# An antibody Fv against an Actinomycetes helix-hairpin-helix protein

An aspartate caps the end of a helix on this target, a helix-hairpin-helix protein from Actinomycetes, with two alanines just before it and a proline-bearing loop nearby. The binder is an antibody Fv. All structures and binding outcomes here come from computational prediction, not measurement.

Target sequence: MGTTGLAGPAPSRLTQRTGTDRTELPDRLGKPALRALAQAGISDLDAVAGHSRTELSALHGVGPRAIGILAELLAADGRDFRS

Starting binder: VH: QVQLQQSGPGLVKPSGTLSLTCAVSGASISSYSRYSWVRQSPGRGLEWIGGIYSSGRTFYSPSLKSRVTMSVDQPKNQFSLHLTSVTAADTAVYYCARGEIFFEYWGQGTLVTVSS VL: DIQLTQSPSSLSVSVGDRVTITCRASQAAYNIFAWYQQKPGKAPKLLLYAADNLQSGVPSRFSGSGSGTDFTLTISSLQPEDFATYYCQHIYARYFFGGGTKVEIK

Here is the predicted structure of the unmutated complex.
């Protein structure tokens, strides 16, 4: 479940693509979190959405602040962590 | 300091295409961000048209998506809006905007009039 | 789609007054919520993000609160430069704006 326990719409919302569908993660996450996510093979928002909040929280370097930022990014994209 | 400078014609004929460009200075357009276009008409509030990520992935307002195209020109550090088949209802002040989620930076605004 | 209703649509107030502007969502909203200030002939300016966080450079007399369907912008002691139109914004997949609240000198 994403922020505030609300479930987002079904992930069937189709956005037009222009040759790349990868969305980088923002520097605001901090180097420890970006490094931990990268080591787990998570380099964009699509990959983040493929994992649960619990899985990501378990990564060393991904703390509550980083999880909060990821939840915001997902929700702004109409998405949520994997359940 | 990040600044957004808009350019493009302020007058468009009905059924024509509205085209605007937003030049970004003080930040690379390749850095993560969302780049959006927002319009505001007399008697209406602010209306989000759509956006494009630094990656080139687009996301458009459902009500406008059949007429909207956005693009990024990374060498020129610019992003652009094209809105086709315009009518008088598309007359508005158009703003470009930038931010990770919220619109932290805005262009100066361009009044676009659709003469009918 | 979420509809955002701002109240009131306009205010007539004096310097030093406490100002409260509300924004009601038509259904439960996520906490991705912002407030903008706009002066005539200018682009909007971000004041508050994620409901209650001040944007850099925004005076501390501005504050935000709320969750669910009701969100509030408060100006604790209005200054002359605060006469403007204020817009709320909710973000989920798309950006939704309120209709605006014009704060005018009494």
């Amino acid at each position: 479940m994403g922020t505030t326990g609300l479930a987002g719409p079904a992930p069937s919302r189709l956005t037009q693509r222009t040759g790349t569908d990868r969305t980088e993660l923002p520097d605001r996450l901090g180097k420890p979190a970006l490094r931990a996510l990268a080591q787990a093979g998570i380099s964009d928002l699509d990959a983040v959405a493929g994992h649960s909040r619990t899985e990501l929280s378990a990564l060393h370097g991904v703390g509550p602040r980083a999880i909060g930022i990821l939840a915001e990014l997902l929700a702004a994209d109409g998405r949520d962590f994997r359940s | 300091q990040v600044q957004l400078q808009q350019s493009g014609p302020g007058l468009v004929k009905p059924s024509g295409t509205l085209s605007l460009t937003c030049a970004v200075s003080g930040a690379s357009i390749s850095s993560y961000s969302r780049y959006s276009w927002v319009r505001q008409s007399p008697g209406r509030g602010l209306e989000w048209i759509g956006g494009i990520y630094s990656s080139g992935r687009t996301f458009y307002s459902p009500s406008l998506k059949s007429r909207v195209t956005m693009s990024v020109d990374q060498p020129k550090n610019q992003f652009s809006l094209h809105l086709t088949s315009v009518t008088a209802a598309d007359t508005a002040v158009y703003y470009c905007a930038r931010g990770e989620i919220f619109f932290e930076y805005w262009g100066q605004g361009t009044l676009v009039t659709v003469s009918s | 789609d979420i509809q955002l209703t701002q109240s009131p649509s306009s205010l007539s107030v004096s310097v030093g007054d406490r100002v409260t502007i509300t924004c009601r969502a038509s259904q439960a909203a996520y906490n991705i919520f912002a407030w903008y200030q706009q002066k005539p002939g200018k682009a909007p300016k971000l004041l508050l993000y994620a409901a209650d966080n001040l944007q850099s450079g925004v005076p501390s007399r501005f504050s935000g609160s709320g969750s669910g369907t009701d969100f509030t912008l408060t100006i604790s002691s209005l200054q002359p430069e605060d006469f403007a139109t204020y817009y709320c914004q909710h973000i989920y997949a798309r950006y939704f704006f309120g209709g605006g609240t014009k704060v005018e000198i009494k």

Binder residues carry H: (heavy chain) or L: (light chain), and target residues have no prefix. Numbering is sequential along each chain. Each variant is built on the running best and compared with it.

In the starting model, that aspartate, D77, forms salt bridges with H:R34 and H:R57 and a hydrogen bond with H:Y53. H:Y32 covers the loop around P26, H:I101 lies along the helix, and the light chain meets A75 and A76.

## The helix and its flanks

The variant with H:R57L, L:I32R and L:A93N shows reduced predicted binding. Originally, H:R57 pairs with D77, L:I32 rests against E72 and A75, and the L:A93 backbone hydrogen-bonds to A75 and A76. The variant has no reliable pose, so its contacts cannot be read. Leucine cannot keep a salt bridge, but no single replacement can be blamed.

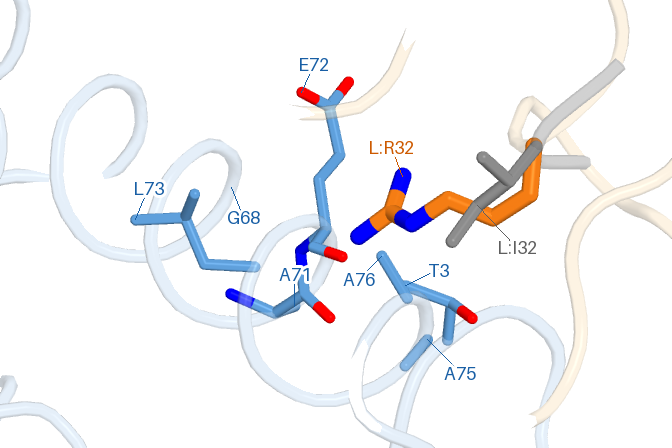
L:I32R near E72, A75 and A76, overlaid on the earlier pose, with the old side chain gray, the new one orange and target residues blue. In every panel, a dashed line is a polar contact in that particular model; some don't hold up in repeat predictions, and the text doesn't count them.

Together, H:E100W, L:I32N and L:Y92I are predicted to leave the binder less able to bind. They remove the glutamate that pairs with R28, the isoleucine against the helix and the tyrosine over A75 and G78. Any of these losses could matter, and again the model cannot place the binder with confidence.

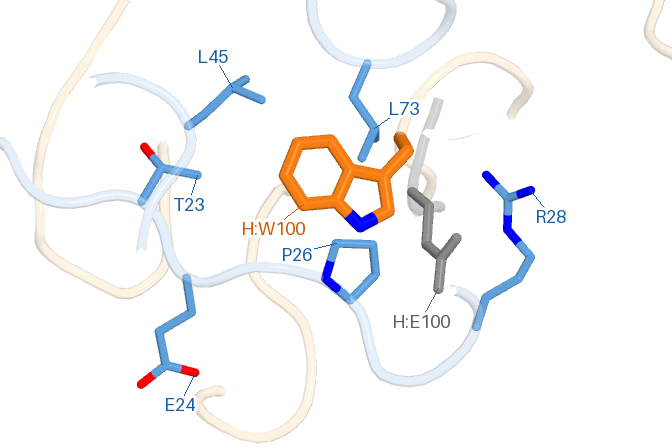
H:E100W near P26 and R28, overlaid on the earlier pose.

Bearing H:Y32F, H:R34W and L:Y92N, the binder is expected to bind less strongly. H:R34 normally engages both D77 and the A76 backbone, and tryptophan cannot supply its charge. That is a plausible cost, but two tyrosines change too, and no dependable pose emerges. The starting design remains the running best.

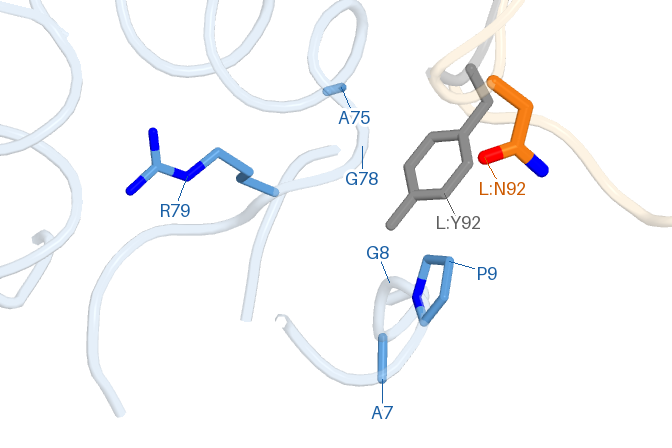
L:Y92N near A75, G78 and R79, overlaid on the earlier pose.

Put simply, L:I32L makes the binder stick more tightly in the model. Leucine keeps the contacts with E72 and A75 and also reaches A76. The pose shifts, bringing H:Y32 against L25, H:E100 against R28 and L:Y92 into a hydrogen bond with the G78 backbone. Leucine branches farther from the backbone than isoleucine, which may suit this flat, alanine-rich surface. It is carried forward.

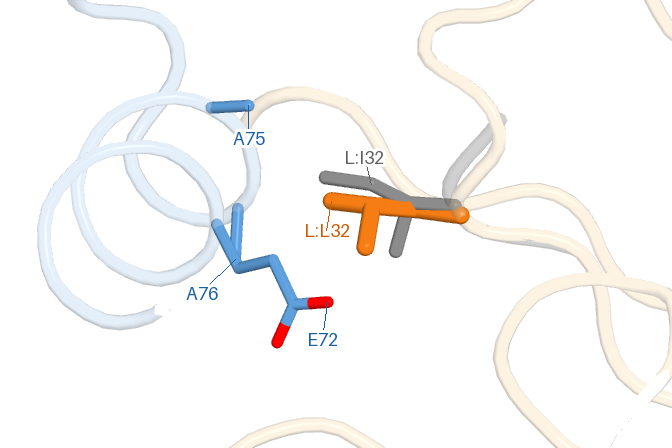
L:I32L beside E72, A75 and A76, with the old binder overlaid on the new pose.

## Around D77 and the P26 loop

The variant with H:F59R and L:A93G shows improved predicted binding. Phenylalanine makes no lasting target contact, whereas arginine lies against D77 and hydrogen-bonds to its backbone. L:A93 bonds only to the A76 backbone in the running best, while glycine reaches A75 as well. As the pose adjusts, H:R34 trades its A76 backbone bond for one to L73 and regains its D77 salt bridge. Both replacements are kept, their separate shares unknown.

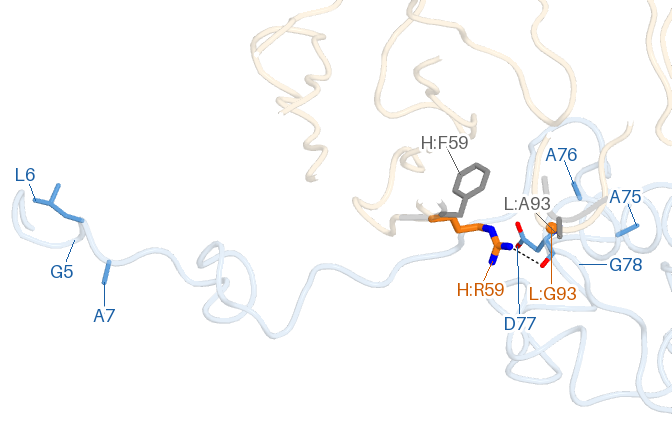
L:A93G and H:F59R beside A75, A76, D77 and G78.

H:Y32F with H:Y53L is predicted to leave the binder about as able to bind as before. Phenylalanine keeps the contacts with E24, L25, P26 and L73 and adds L45. Leucine gives up the tyrosine's contact with E24 and hydrogen bond to D77, while H:R57 finds D46 in the shifted pose. Gains and losses may cancel, and neither replacement is adopted.

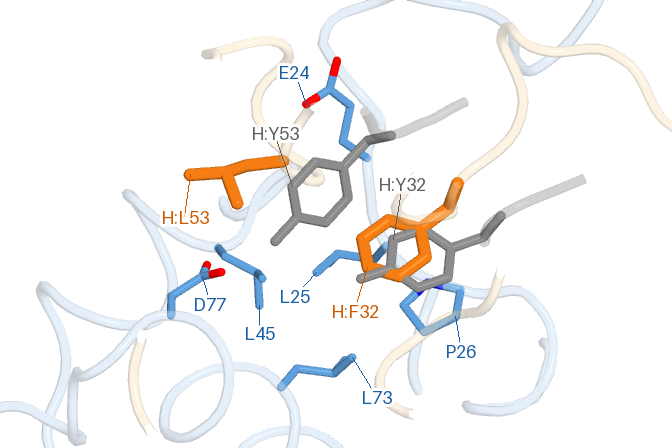
H:Y32F and H:Y53L with E24, L25, P26, L45, L73 and D77.

Bearing L:G93S, the binder is expected to bind less strongly. The backbone hydrogen bonds to A75 and A76 persist, so the contacts do not explain the decline. Perhaps the close approach of the two backbones favors glycine's size or flexibility.

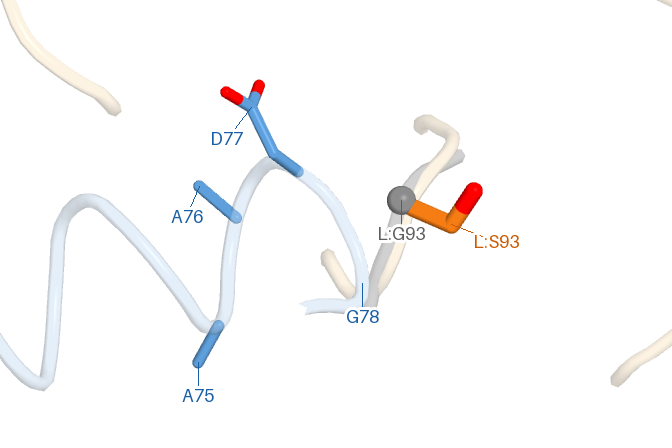
L:G93S beside A75, A76, D77 and G78.

H:S55Y with L:G93R makes the modelled binder stick less tightly. The serine's hydrogen bond to E24 gives way to a tyrosine that only grazes E24 and L45. The new arginine leans on D77 and loses the A75 backbone bond. In the altered pose, H:R57 gains D46, but H:R59 leaves D77 and L:Y92 leaves A75. Crowding at the helix end may contribute.

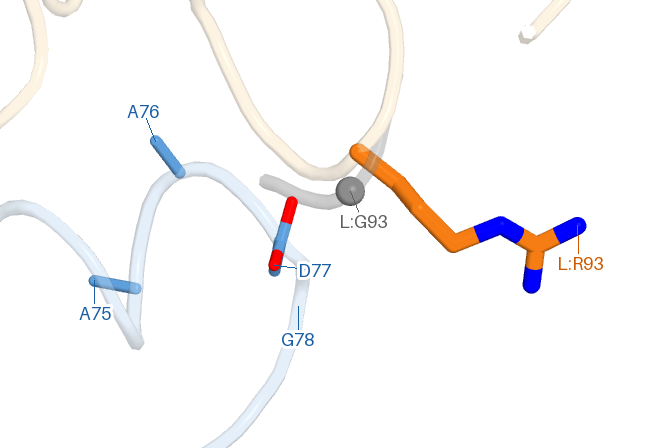
L:G93R beside A75, A76, D77 and G78.

The H:Y32E variant shows sharply reduced predicted binding. The ring's contacts with E24, L25, P26 and L73 vanish, and glutamate holds nothing in their place. The binder shifts, with H:Y53 meeting L45 and H:R57 pairing with E24, but these do not compensate. A negative charge seems ill-suited to a largely nonpolar patch bordered by an acid.

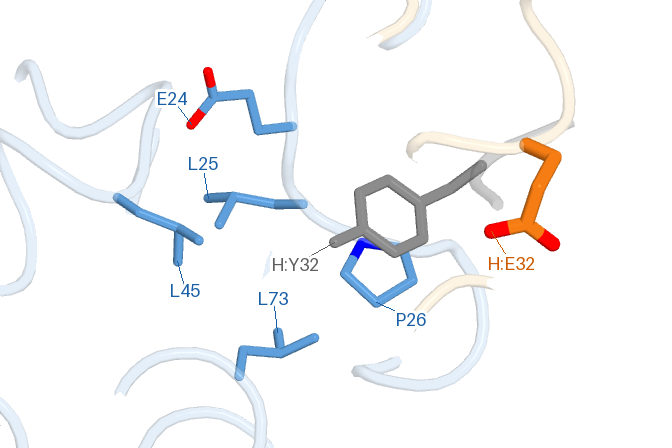
H:Y32E with E24, L25, P26, L45 and L73.

L:G93L is predicted to leave the binder far less able to bind. Like arginine at this position, leucine presses against D77, the A75 backbone bond disappears, and H:R59 loses its hold on D77. Here the replacement stands alone, which supports the inference that bulk at L:93 obstructs both the backbone pairing and H:R59.

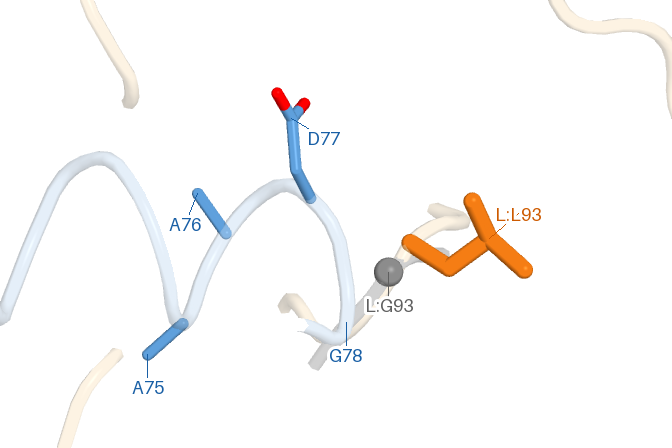
L:G93L beside A75, A76, D77 and G78.

## The hydrophobic patch and its neighbors

Bearing H:Y32F, H:Y35N and L:Y30S, the binder is expected to bind more strongly. Phenylalanine again adds L45 to the ring's contacts, this time with H:Y53 intact. Neither residue at H:35 touches the target steadily, and L:S30 only brushes A75, where tyrosine made firm contact. Dropping the hydroxyl may let the H:32 ring settle among the leucines, though its effect is not isolated. All three replacements enter the running best.

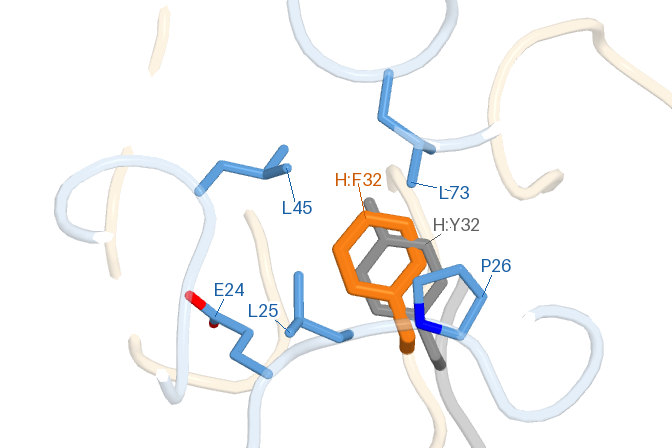
H:Y32F with E24, L25, P26, L45 and L73.

H:F32W with H:I101H makes the modelled binder stick much less tightly. Tryptophan retains most of the patch but misses L45. Histidine touches E72, L73 and A76 as isoleucine does, and L:G93 loses its bond to A75. These modest changes hardly explain so large a drop, though an oversized ring or a polar group against the helix could contribute.

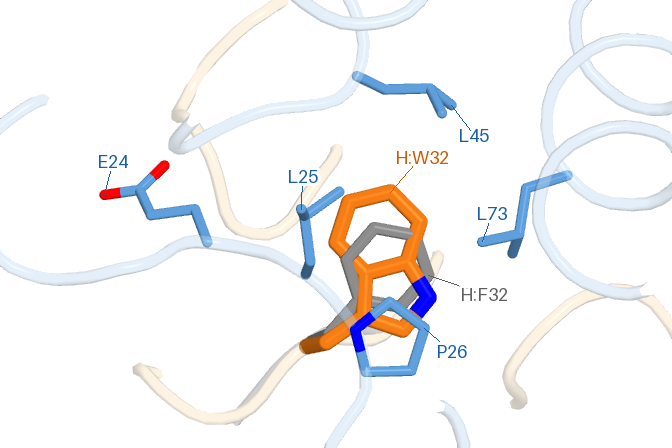
H:F32W with E24, L25, P26, L45 and L73, the old binder overlaid on the new pose.

The H:F32I variant shows reduced predicted binding. Isoleucine still meets E24, L25 and P26, but the pose moves and both L45 and L73 are lost. Being nonpolar is apparently not enough here, and the ring's reach seems to matter.

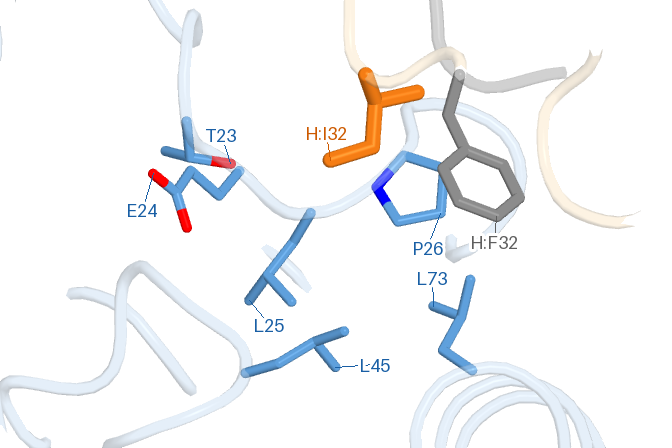
H:F32I with E24, L25, P26, L45 and L73.

## The acidic rim and the loop

H:S55G, H:R57M and H:I101F together are predicted to leave the binder far less able to bind. In the running best, H:S55 hydrogen-bonds to E24, H:R57 pairs with D46 and H:I101 fits against the helix. The variant lacks the hydroxyl and the charge, and carries more bulk at H:101. With no trustworthy pose, these effects cannot be separated.

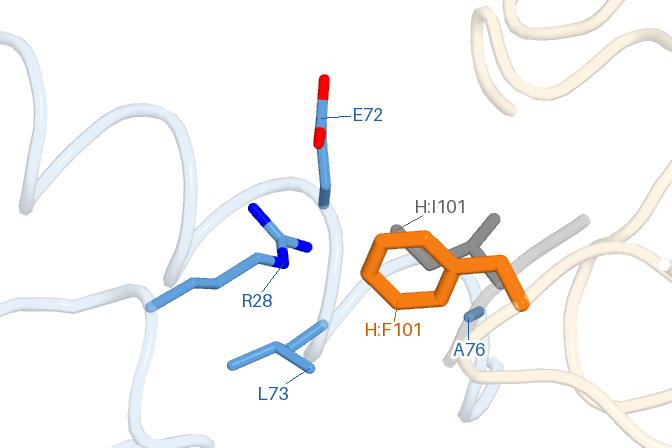
H:I101F with R28, E72, L73 and A76.

Bearing H:S55D, the binder is expected to bind with about the same strength. Aspartate still touches E24, but loses the serine's hydrogen bonds and sits near the like charges of E24 and D44. The contacts would suggest a penalty, so they do not explain this tolerance. Serine stays.

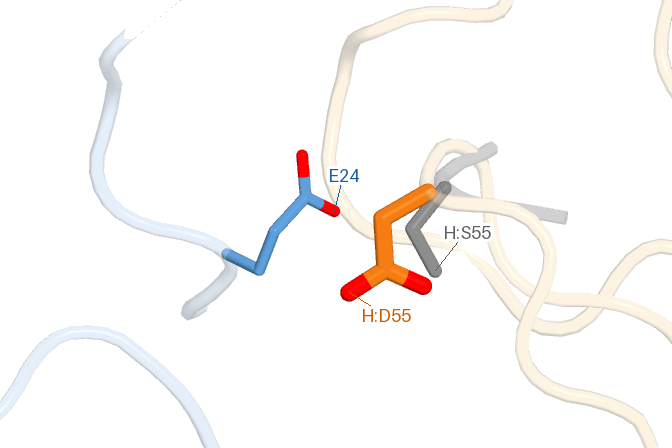
H:S55D beside E24.

Reverting with H:F32Y, H:R59F and L:L32I makes the modelled binder stick much less tightly. Tyrosine loses L45, phenylalanine lets go of D77, and isoleucine loses E72. The pose shifts and L:G93 no longer bonds to A75, so glycine alone does not secure that pairing. The result supports the displaced residues as a group.

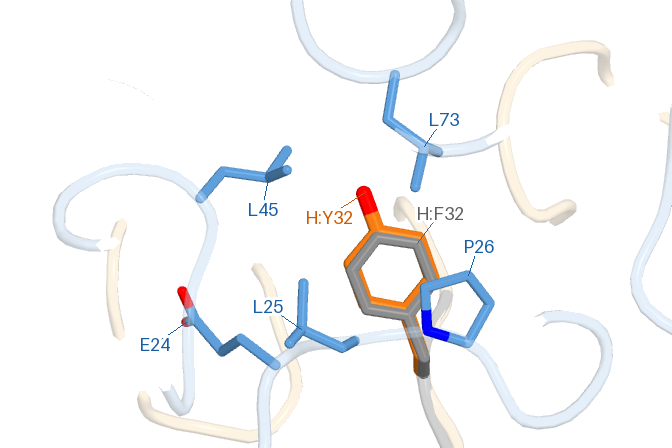
H:F32Y with E24, L25, P26, L45 and L73, the old binder overlaid on the new pose.

The variant with H:F32Q and H:E100L shows greatly reduced predicted binding. Glutamine touches only T23 and P26, abandoning the leucines of the patch. H:L100 keeps P26 and adds L73 but cannot form the salt bridge with R28. Both losses probably count, in unknown proportion.

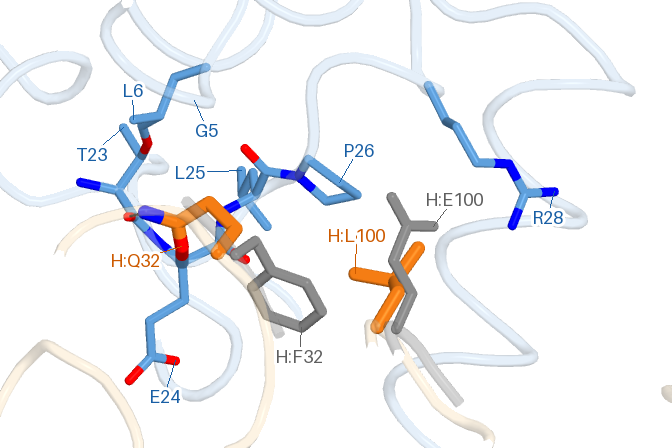
H:F32Q and H:E100L with T23, E24, L25, P26 and R28.

## What the target wants

The best design overall carries H:Y32F, H:Y35N, H:F59R, L:Y30S, L:I32L and L:A93G. It has a confidently modelled interface and is predicted to bind far better than the start.

Final binder: VH: QVQLQQSGPGLVKPSGTLSLTCAVSGASISSFSRNSWVRQSPGRGLEWIGGIYSSGRTRYSPSLKSRVTMSVDQPKNQFSLHLTSVTAADTAVYYCARGEIFFEYWGQGTLVTVSS VL: DIQLTQSPSSLSVSVGDRVTITCRASQAASNLFAWYQQKPGKAPKLLLYAADNLQSGVPSRFSGSGSGTDFTLTISSLQPEDFATYYCQHIYGRYFFGGGTKVEIK

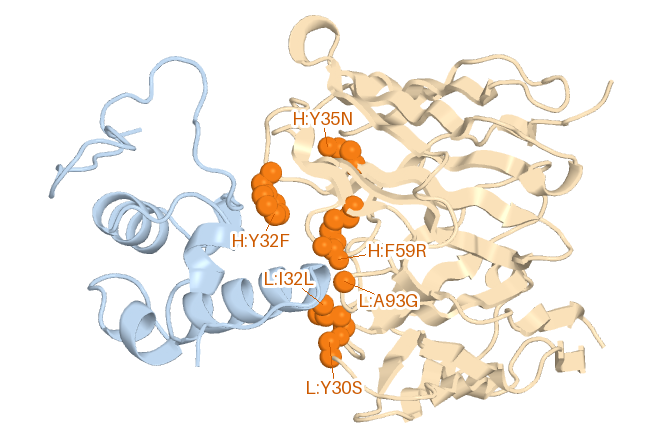
The final complex, with the target pale blue, the binder pale orange and side chains that differ from the start as orange spheres.

The predictions favor an aromatic ring at H:32, with phenylalanine spanning L25, P26, L45 and L73. Along the helix they favor aliphatic side chains: leucine at L:32, and isoleucine retained at H:101 and L:91. At the helix end, they favor glycine at L:93 for backbone pairing with A75 and A76, beside L:Y92 at G78.

Around this core, the favored design meets D77 with H:R34, H:Y53 and H:R59, D46 with H:R57, and R28 with H:E100. These positions change only in combinations, so their individual worth is less certain. H:55 accepts serine or aspartate.

The predictions argue most clearly against bulk at L:93, where even serine costs something, and against an acidic or shorter aliphatic side chain at H:32.